Side-chain replacements in a minibinder against a Gilvimarinus DUF3019 protein

The target was the DUF3019 domain-containing protein from Gilvimarinus.

Target sequence: MSASGAPKGALVELQVRPSLCILKAGEDNCRDQITISWQAEEPFTVCLYASGEAAPLRCWENSRSGRHASSLEARDDIRFQLIDAAQNPSRVLASGEFEVVAQTQRYRRRRRNPWSFF

Starting binder sequence: PSEKQKAFLRYIVEHFSKKEIARFVLKNPDREMIEFLVKILRGRNSLDAHEFARRIEQRFLNQ

Predicted complex (target, then binder):
Amino acid sequence: MSASGAPKGALVELQVRPSLCILKAGEDNCRDQITISWQAEEPFTVCLYASGEAAPLRCWENSRSGRHASSLEARDDIRFQLIDAAQNPSRVLASGEFEVVAQTQRYRRRRRNPWSFF
Amino acid sequence: PSEKQKAFLRYIVEHFSKKEIARFVLKNPDREMIEFLVKILRGRNSLDAHEFARRIEQRFLNQ
């Protein structure tokens, strides 16, 4: 019987930290130091990609986990994808986002709150 | 902040996403409310909430 400490409901997990940048008025983009990490229940040969970039940020061979630290400069959300490099066609195993929230976006209807009824 | 403002901040921490909370703070920057919001987030039993509090503090309180 195999014992596993793997997370429920996911074979591969990916985290982006920090995952949110708040862009104030007068700022053109976010500048941050981020760390992207991933963990898997079994070994994979994978590459990490950022949306809008053709080349991978980093690849790992036959690994159960990985970490990539980077500086970034962003004006909009960036989606990061961990892609199985051993498959053809390649498969997305996990994804995560670095989110940018800007003041120029109006507050959109999302949730009702008590203030809206006074 | 007033008791009504405190109640509102507790409500949004319970019911709003981080992105929604950040948008509210951006649109309605009030140092006393932001300080109380950070206090609420740091009082939660959540590492995610603590990281969010730190991010808000960096952007609005340490300027």

All structures and outcomes described here were predicted by computer, and none was checked in an experiment.

1. The first variant carried S17->A, at a binder loop position where serine had no consistent contact with the target. Once it was introduced, the predicted interaction persisted essentially unaltered. The binder settled in a different pose, but alanine found no partner either, suggesting that the hydroxyl mattered little. The starting design remained the parent, meaning the best design so far, on which the next replacement was made.

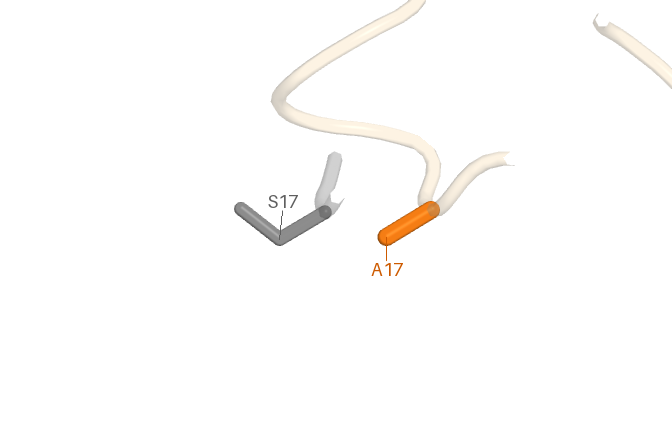
Close-up of binder S17->A, with the old side chain gray and the new one orange; target residues, blue in these close-ups, are too distant to appear here. Only one of the repeated predictions is pictured each time, with dashes for its possible hydrogen bonds; the text follows the consensus of the predictions, so the two can differ.

2. F24->V shrank an aromatic residue in binder helix 2 that did not steadily engage the target. The predicted effect was that binding got neither stronger nor weaker. The pose moved, yet valine also formed no lasting contact, so the ring appeared dispensable for binding. The parent kept F24.

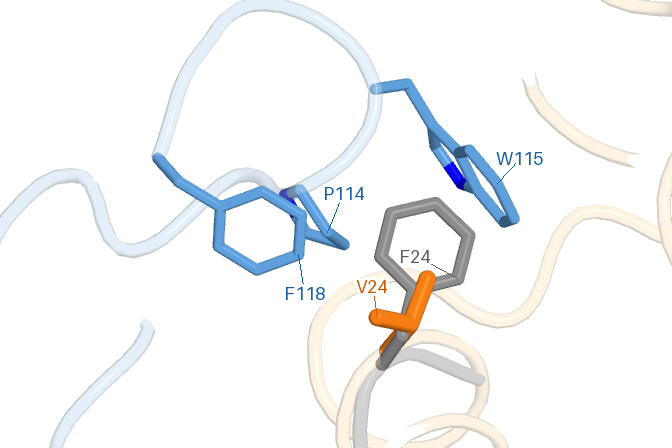
Binder F24->V, with the old binder overlaid on the new pose, and target P114, W115 and F118.

3. R59->D reversed a charge in binder helix 4. The arginine had formed a salt bridge with target E27, hydrogen-bonded to the backbone of target I22, and lain against target K24, to which its own backbone also hydrogen-bonded. When aspartate was introduced, the modelled complex was weaker, and R59 stayed. The variant could not be placed reliably on the target. A short acidic side chain would presumably lose arginine's reach and be repelled by E27.

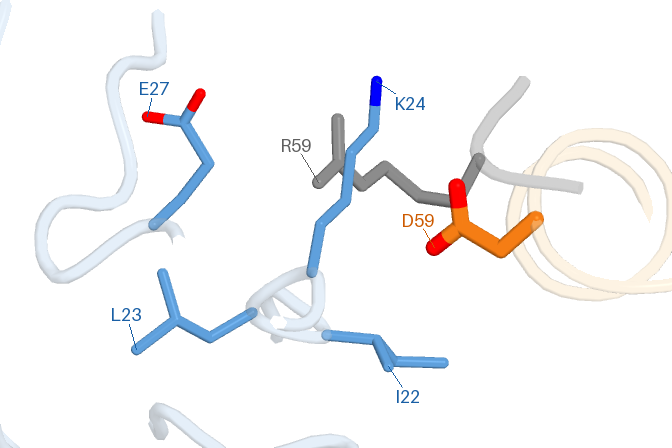
Binder R59->D beside target I22, L23, K24 and E27.

4. F16->Y added a hydroxyl to a binder loop residue with no regular partner on the target. If I had to sum up the predicted result in a word, it'd be neutral. Tyrosine gained no stable contact, the pose shifted, and binder L26 lost its packing against target K24. That loss was apparently tolerable, but the replacement was not kept.

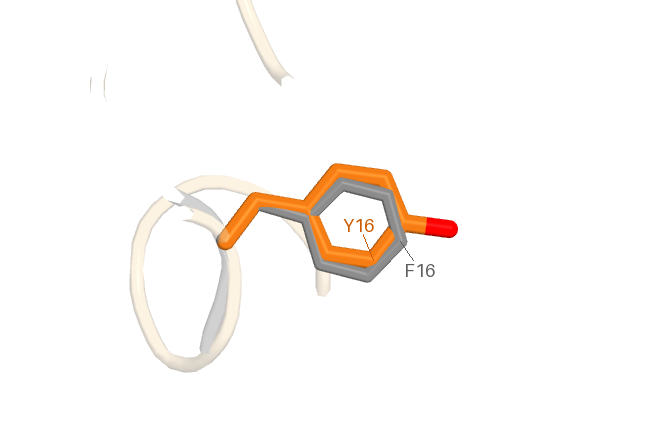
Binder F16->Y, with the old binder overlaid on the new pose.

5. The binder was altered by R23->I in helix 2, where arginine had only grazed target V101 and Y107. Its predicted grip stayed about as it was. In a shifted pose, isoleucine packed against both residues, as a hydrophobic side chain might be expected to. The contacts did not explain why this brought no gain, and the parent was unchanged.

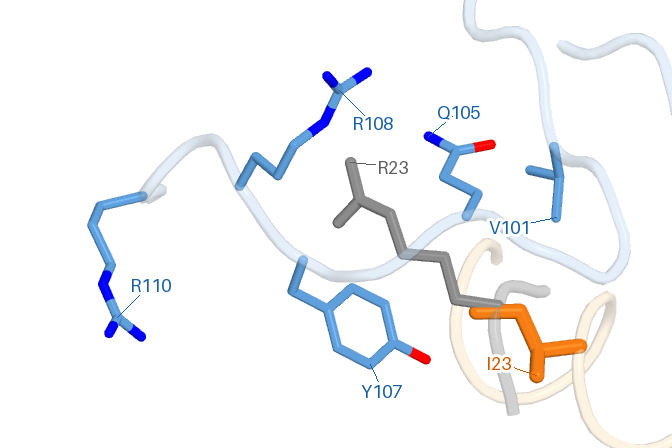
Binder R23->I near target V101, Q105, Y107, R108 and R110.

6. R59->K exchanged one positive residue for another in helix 4, where arginine engaged target E27, K24 and the I22 backbone. Relative to the parent, this made a better predicted binder. The pose shifted, and lysine preserved the E27 salt bridge, the hydrogen bond to the I22 backbone and the packing on K24. It lacked the backbone hydrogen bond to K24 but now also rested against I22. Its slimmer tip may have fitted this strand more closely while supplying the same charge. This variant became the parent.

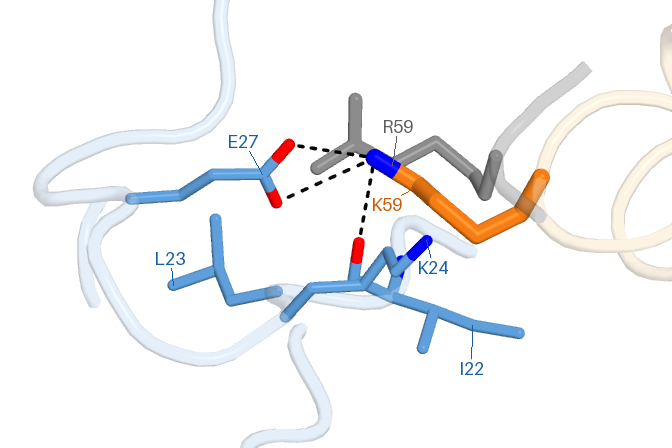
Binder R59->K beside target I22, L23, K24 and E27.

7. R23->L replaced the helix 2 arginine, which in the new parent just brushed target V101, A102 and Q105. Once leucine was introduced, the computed interaction held at about the same strength. Leucine lay against V101, but, as with isoleucine, hydrophobic contact from this position seemed to offer no net benefit. R23 was retained.

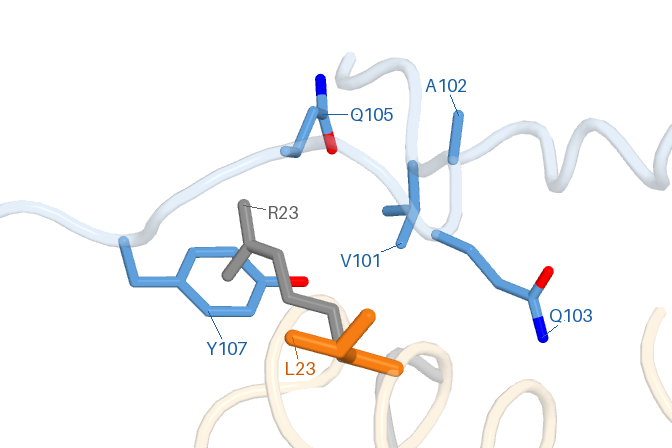
Binder R23->L, with the old binder overlaid on the new pose, and target V101, A102, Q103, Q105 and Y107.

8. K59->A cut back the helix 4 lysine that reached target I22, K24 and E27. Binding was predicted to get weaker, so K59 stayed. No dependable bound structure emerged. A methyl group can form neither a salt bridge nor a hydrogen bond, and losing those links probably accounted for the decline.

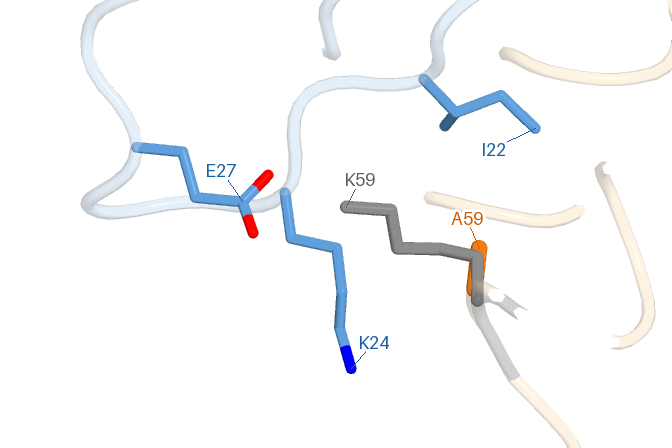
Binder K59->A, overlaid on the parent's pose, with target I22, K24 and E27.

9. A22->F put a large ring in binder helix 2, where alanine had nestled against target I22 and V101. When it was introduced, the predicted complex was far weaker, and the variant was dropped. Its position on the target was uncertain. My inference is that alanine let the helix sit close to these hydrophobic strand residues, leaving no room for a phenyl ring.

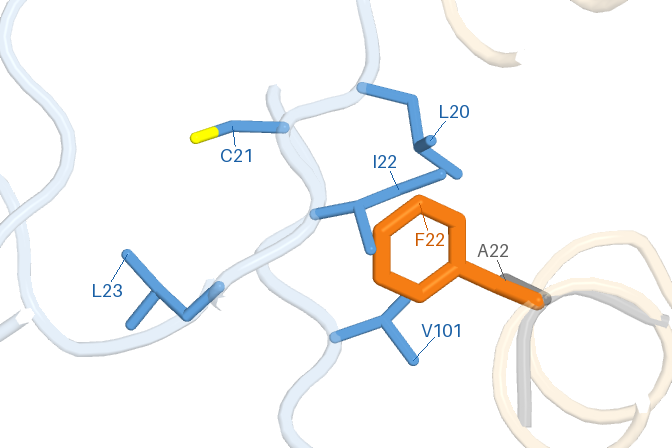
Binder A22->F, overlaid on the parent's pose, with target L20, C21, I22, L23 and V101.

10. K59->L substituted a branched hydrocarbon for the lysine that paired with target E27, bonded to the target I22 backbone and lay along I22 and K24. Summed up briefly, the prediction was much worse. The binding geometry was unresolved, and the parent kept lysine. Like alanine, leucine lacked the charge and the hydrogen-bond donor. Its branched bulk may also have fitted poorly, which could explain the larger penalty.

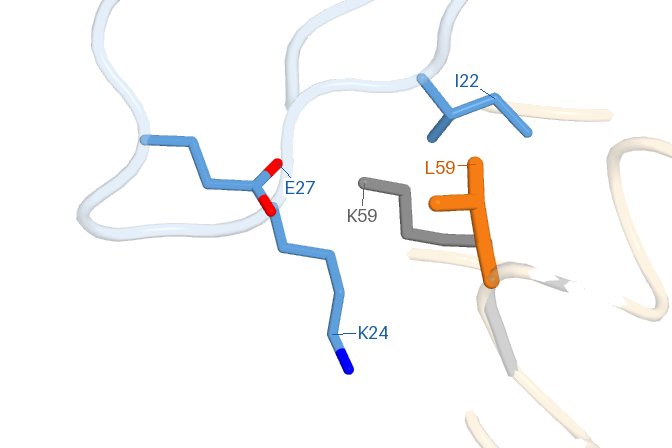
Binder K59->L, overlaid on the parent's pose, with target I22, K24 and E27.

11. The binder was altered by F36->Y in helix 3, at a position without sustained target contact. Its modelled grip was left much as before. Tyrosine likewise engaged nothing consistently, so the extra hydroxyl presumably had no target partner within reach. It was not carried forward.

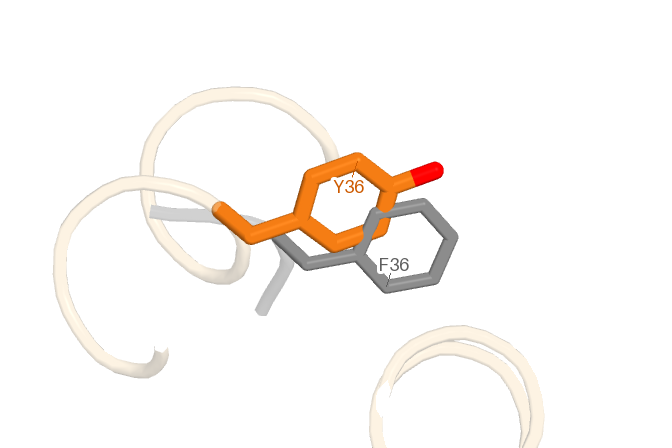
Close-up of binder F36->Y.

12. S17->D placed a negative charge on the binder loop, replacing a serine with no steady hold on the target. Relative to the parent, it gave a roughly equivalent binder in the prediction. Aspartate made no persistent contact itself. The backbone of binder K59 gained a hydrogen bond to target K24, evidently too little to matter, and S17 remained.

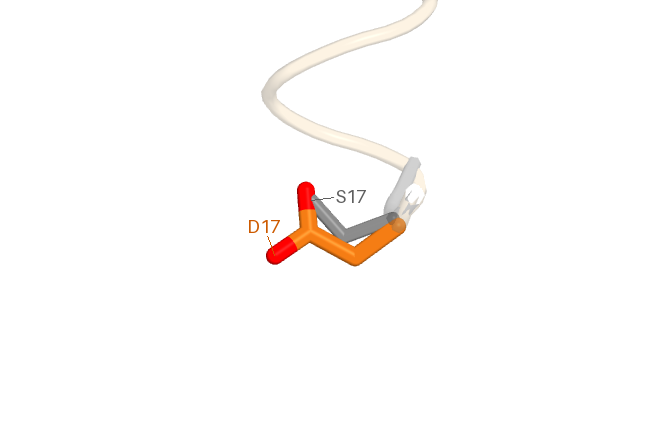
Binder S17->D, with the old binder overlaid on the new pose.

13. F52->V reduced the helix 4 side chain that leaned on target L20. Once valine was introduced, the predicted interaction strengthened. Valine packed against the same leucine, so the contacts alone did not explain the gain. Possibly a compact hydrophobic group covered L20 with less crowding. V52 joined K59 in the parent.

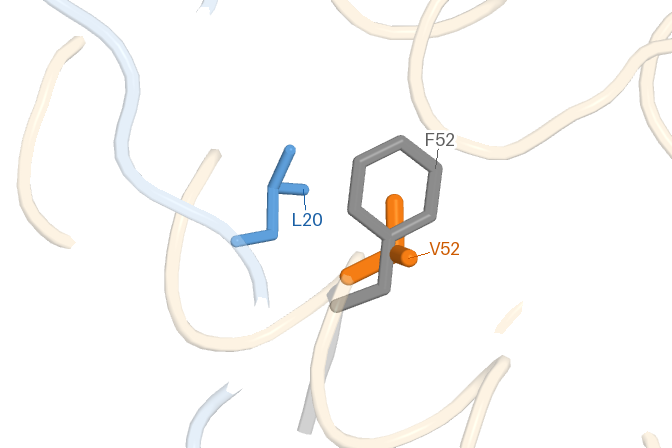
Binder F52->V, with the old binder overlaid on the new pose, and target L20.

14. E51->D shortened an acidic side chain in helix 4 by one methylene. In the parent, glutamate touched target P18 and hydrogen-bonded to the backbone of target S19 and L20. The predicted effect was that binding got stronger. Aspartate packed against target R17 and P18 and hydrogen-bonded to both the backbone and side chain of S19. The pose shifted, and binder K18 gained packing with target L20 and a salt bridge to target E99. The shorter acid may have drawn the binder into a closer fit. D51 was carried forward.

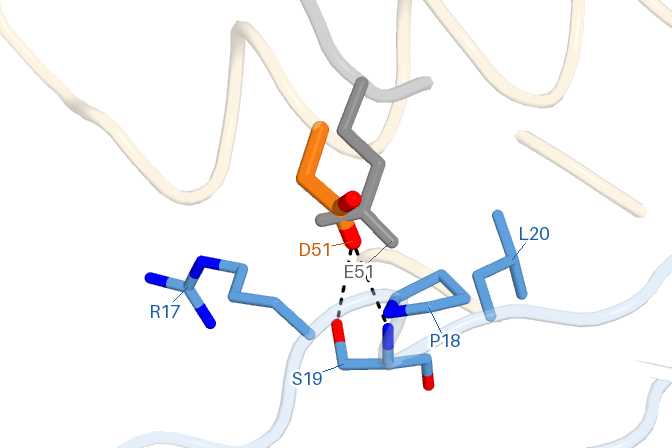
Binder E51->D beside target R17, P18, S19 and L20.

15. D51->Y put an aromatic ring in place of the aspartate that touched target R17 and P18 and hydrogen-bonded to S19. When it was introduced, the computed complex was much weaker, and D51 stayed. Tyrosine still lay against R17 and P18, but the S19 hydrogen bonds disappeared. Binder K18 also stopped packing against target E99, while binder R55 picked up target I22. Packing apparently could not substitute for the carboxylate's polar interactions.

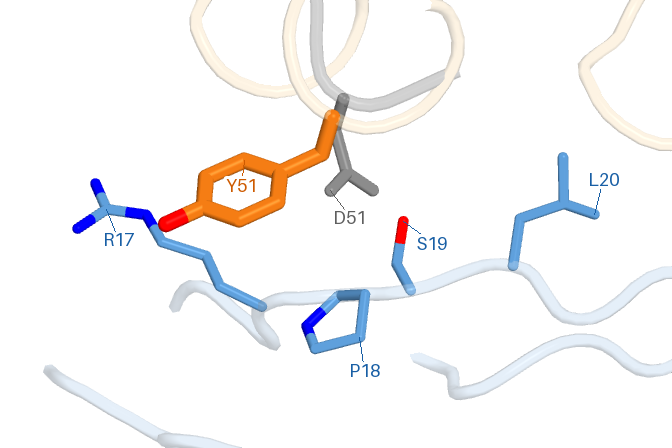
Binder D51->Y beside target R17, P18, S19 and L20.

16. F60->D swapped a small acid for the helix 4 ring that covered target I22 and K24. My short verdict on the prediction would be far worse. Aspartate held no stable contact, binder K18 and A22 came off target L20, and binder L26 came off target K24. The ring probably supported a wider hydrophobic patch that a charged group could not maintain. The parent kept F60.

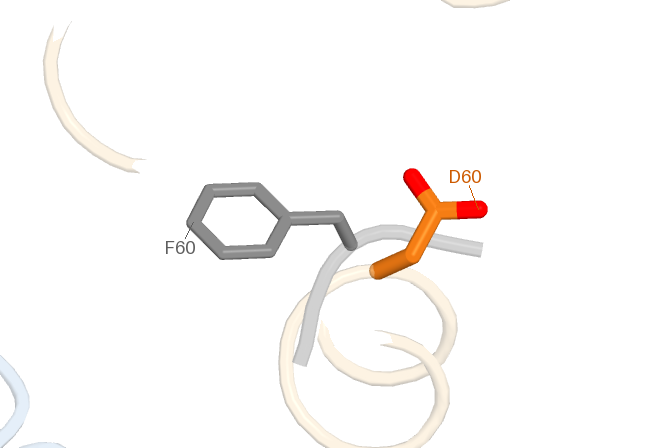
Binder F60->D, with the old binder overlaid on the new pose.

17. The binder was altered by L26->V in helix 2, where leucine spanned target I22, K24, V101, A102 and Q103. Its predicted grip was thereby greatly loosened. Valine packed only against V101 and Q103, with a hydrogen bond from its backbone to Q103. Elsewhere, binder D51 lost its packing with target R17, and target K24 lost both the packing from binder F60 and the backbone hydrogen bond from binder K59. Leucine's extra length seemed necessary to bridge the two stretches of target chain, and it was retained.

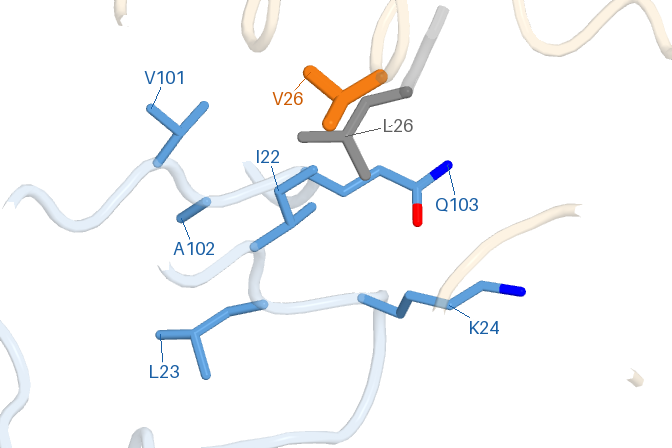
Binder L26->V among target I22, L23, K24, V101, A102 and Q103.

18. D51->A removed the carboxylate from the binder residue that engaged target R17, P18 and S19. Once it was introduced, the modelled interaction weakened sharply, and the parent stood. Alanine kept none of those contacts, and binder D48 lost its salt bridge to target R17. Together with the glutamate and tyrosine results, this suggested that the site favored a hydrogen-bonding acid, preferably a short one, and that small size alone was insufficient.

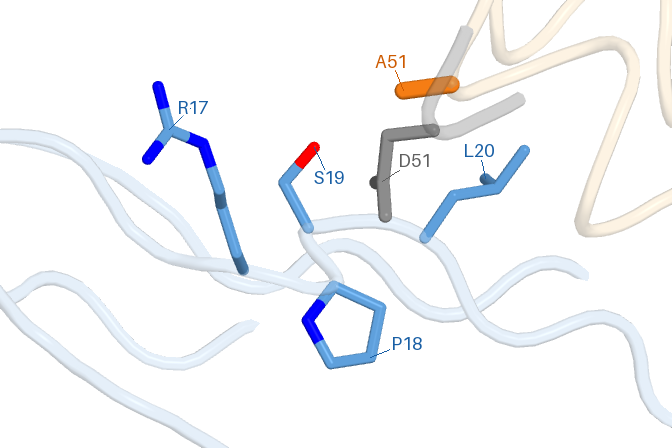
Binder D51->A beside target R17, P18, S19 and L20.

The best design overall combined R59->K, F52->V and E51->D. It had a confidently modelled interface and was predicted to bind far better than the start.

Final binder sequence: PSEKQKAFLRYIVEHFSKKEIARFVLKNPDREMIEFLVKILRGRNSLDAHDVARRIEQKFLNQ

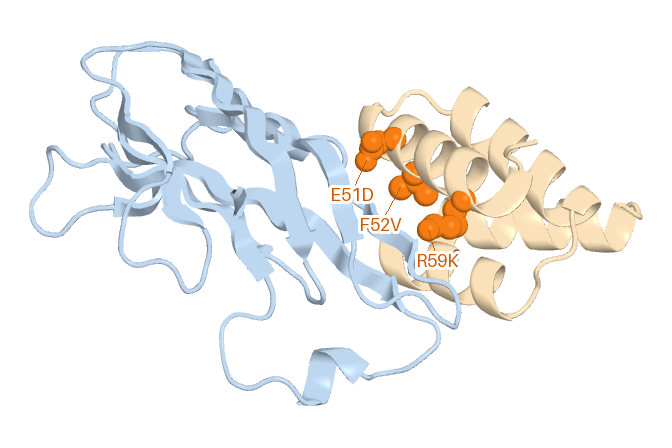
The whole final complex, with the target pale blue, the binder pale orange and the side chains that differ from the start as orange spheres.

The predictions favored a binder whose helices 2 and 4 fitted closely over target L20, I22 and V101. Size mattered across this hydrophobic centre: the preferred binder residues were a small alanine at 22, a leucine with enough reach at 26, a compact valine at 52 and a large nonpolar phenylalanine at 60.

Around that centre, they favored a short acid at binder position 51 to hydrogen-bond with target S19, and a positive residue at 59, lysine ahead of arginine, for target E27 and the I22 backbone. Binder K18, K19, D48 and R55 formed salt bridges with target E99, D77, R17 and D32, respectively, although no variant tested those binder positions directly.

The predictions argued against a bulky ring at binder position 22, a shorter side chain at 26, an acid at 60, and loss of the carboxylate at 51 or the positive charge at 59. The replacements tried at binder positions 16, 17, 23, 24 and 36 made little difference to expected binding.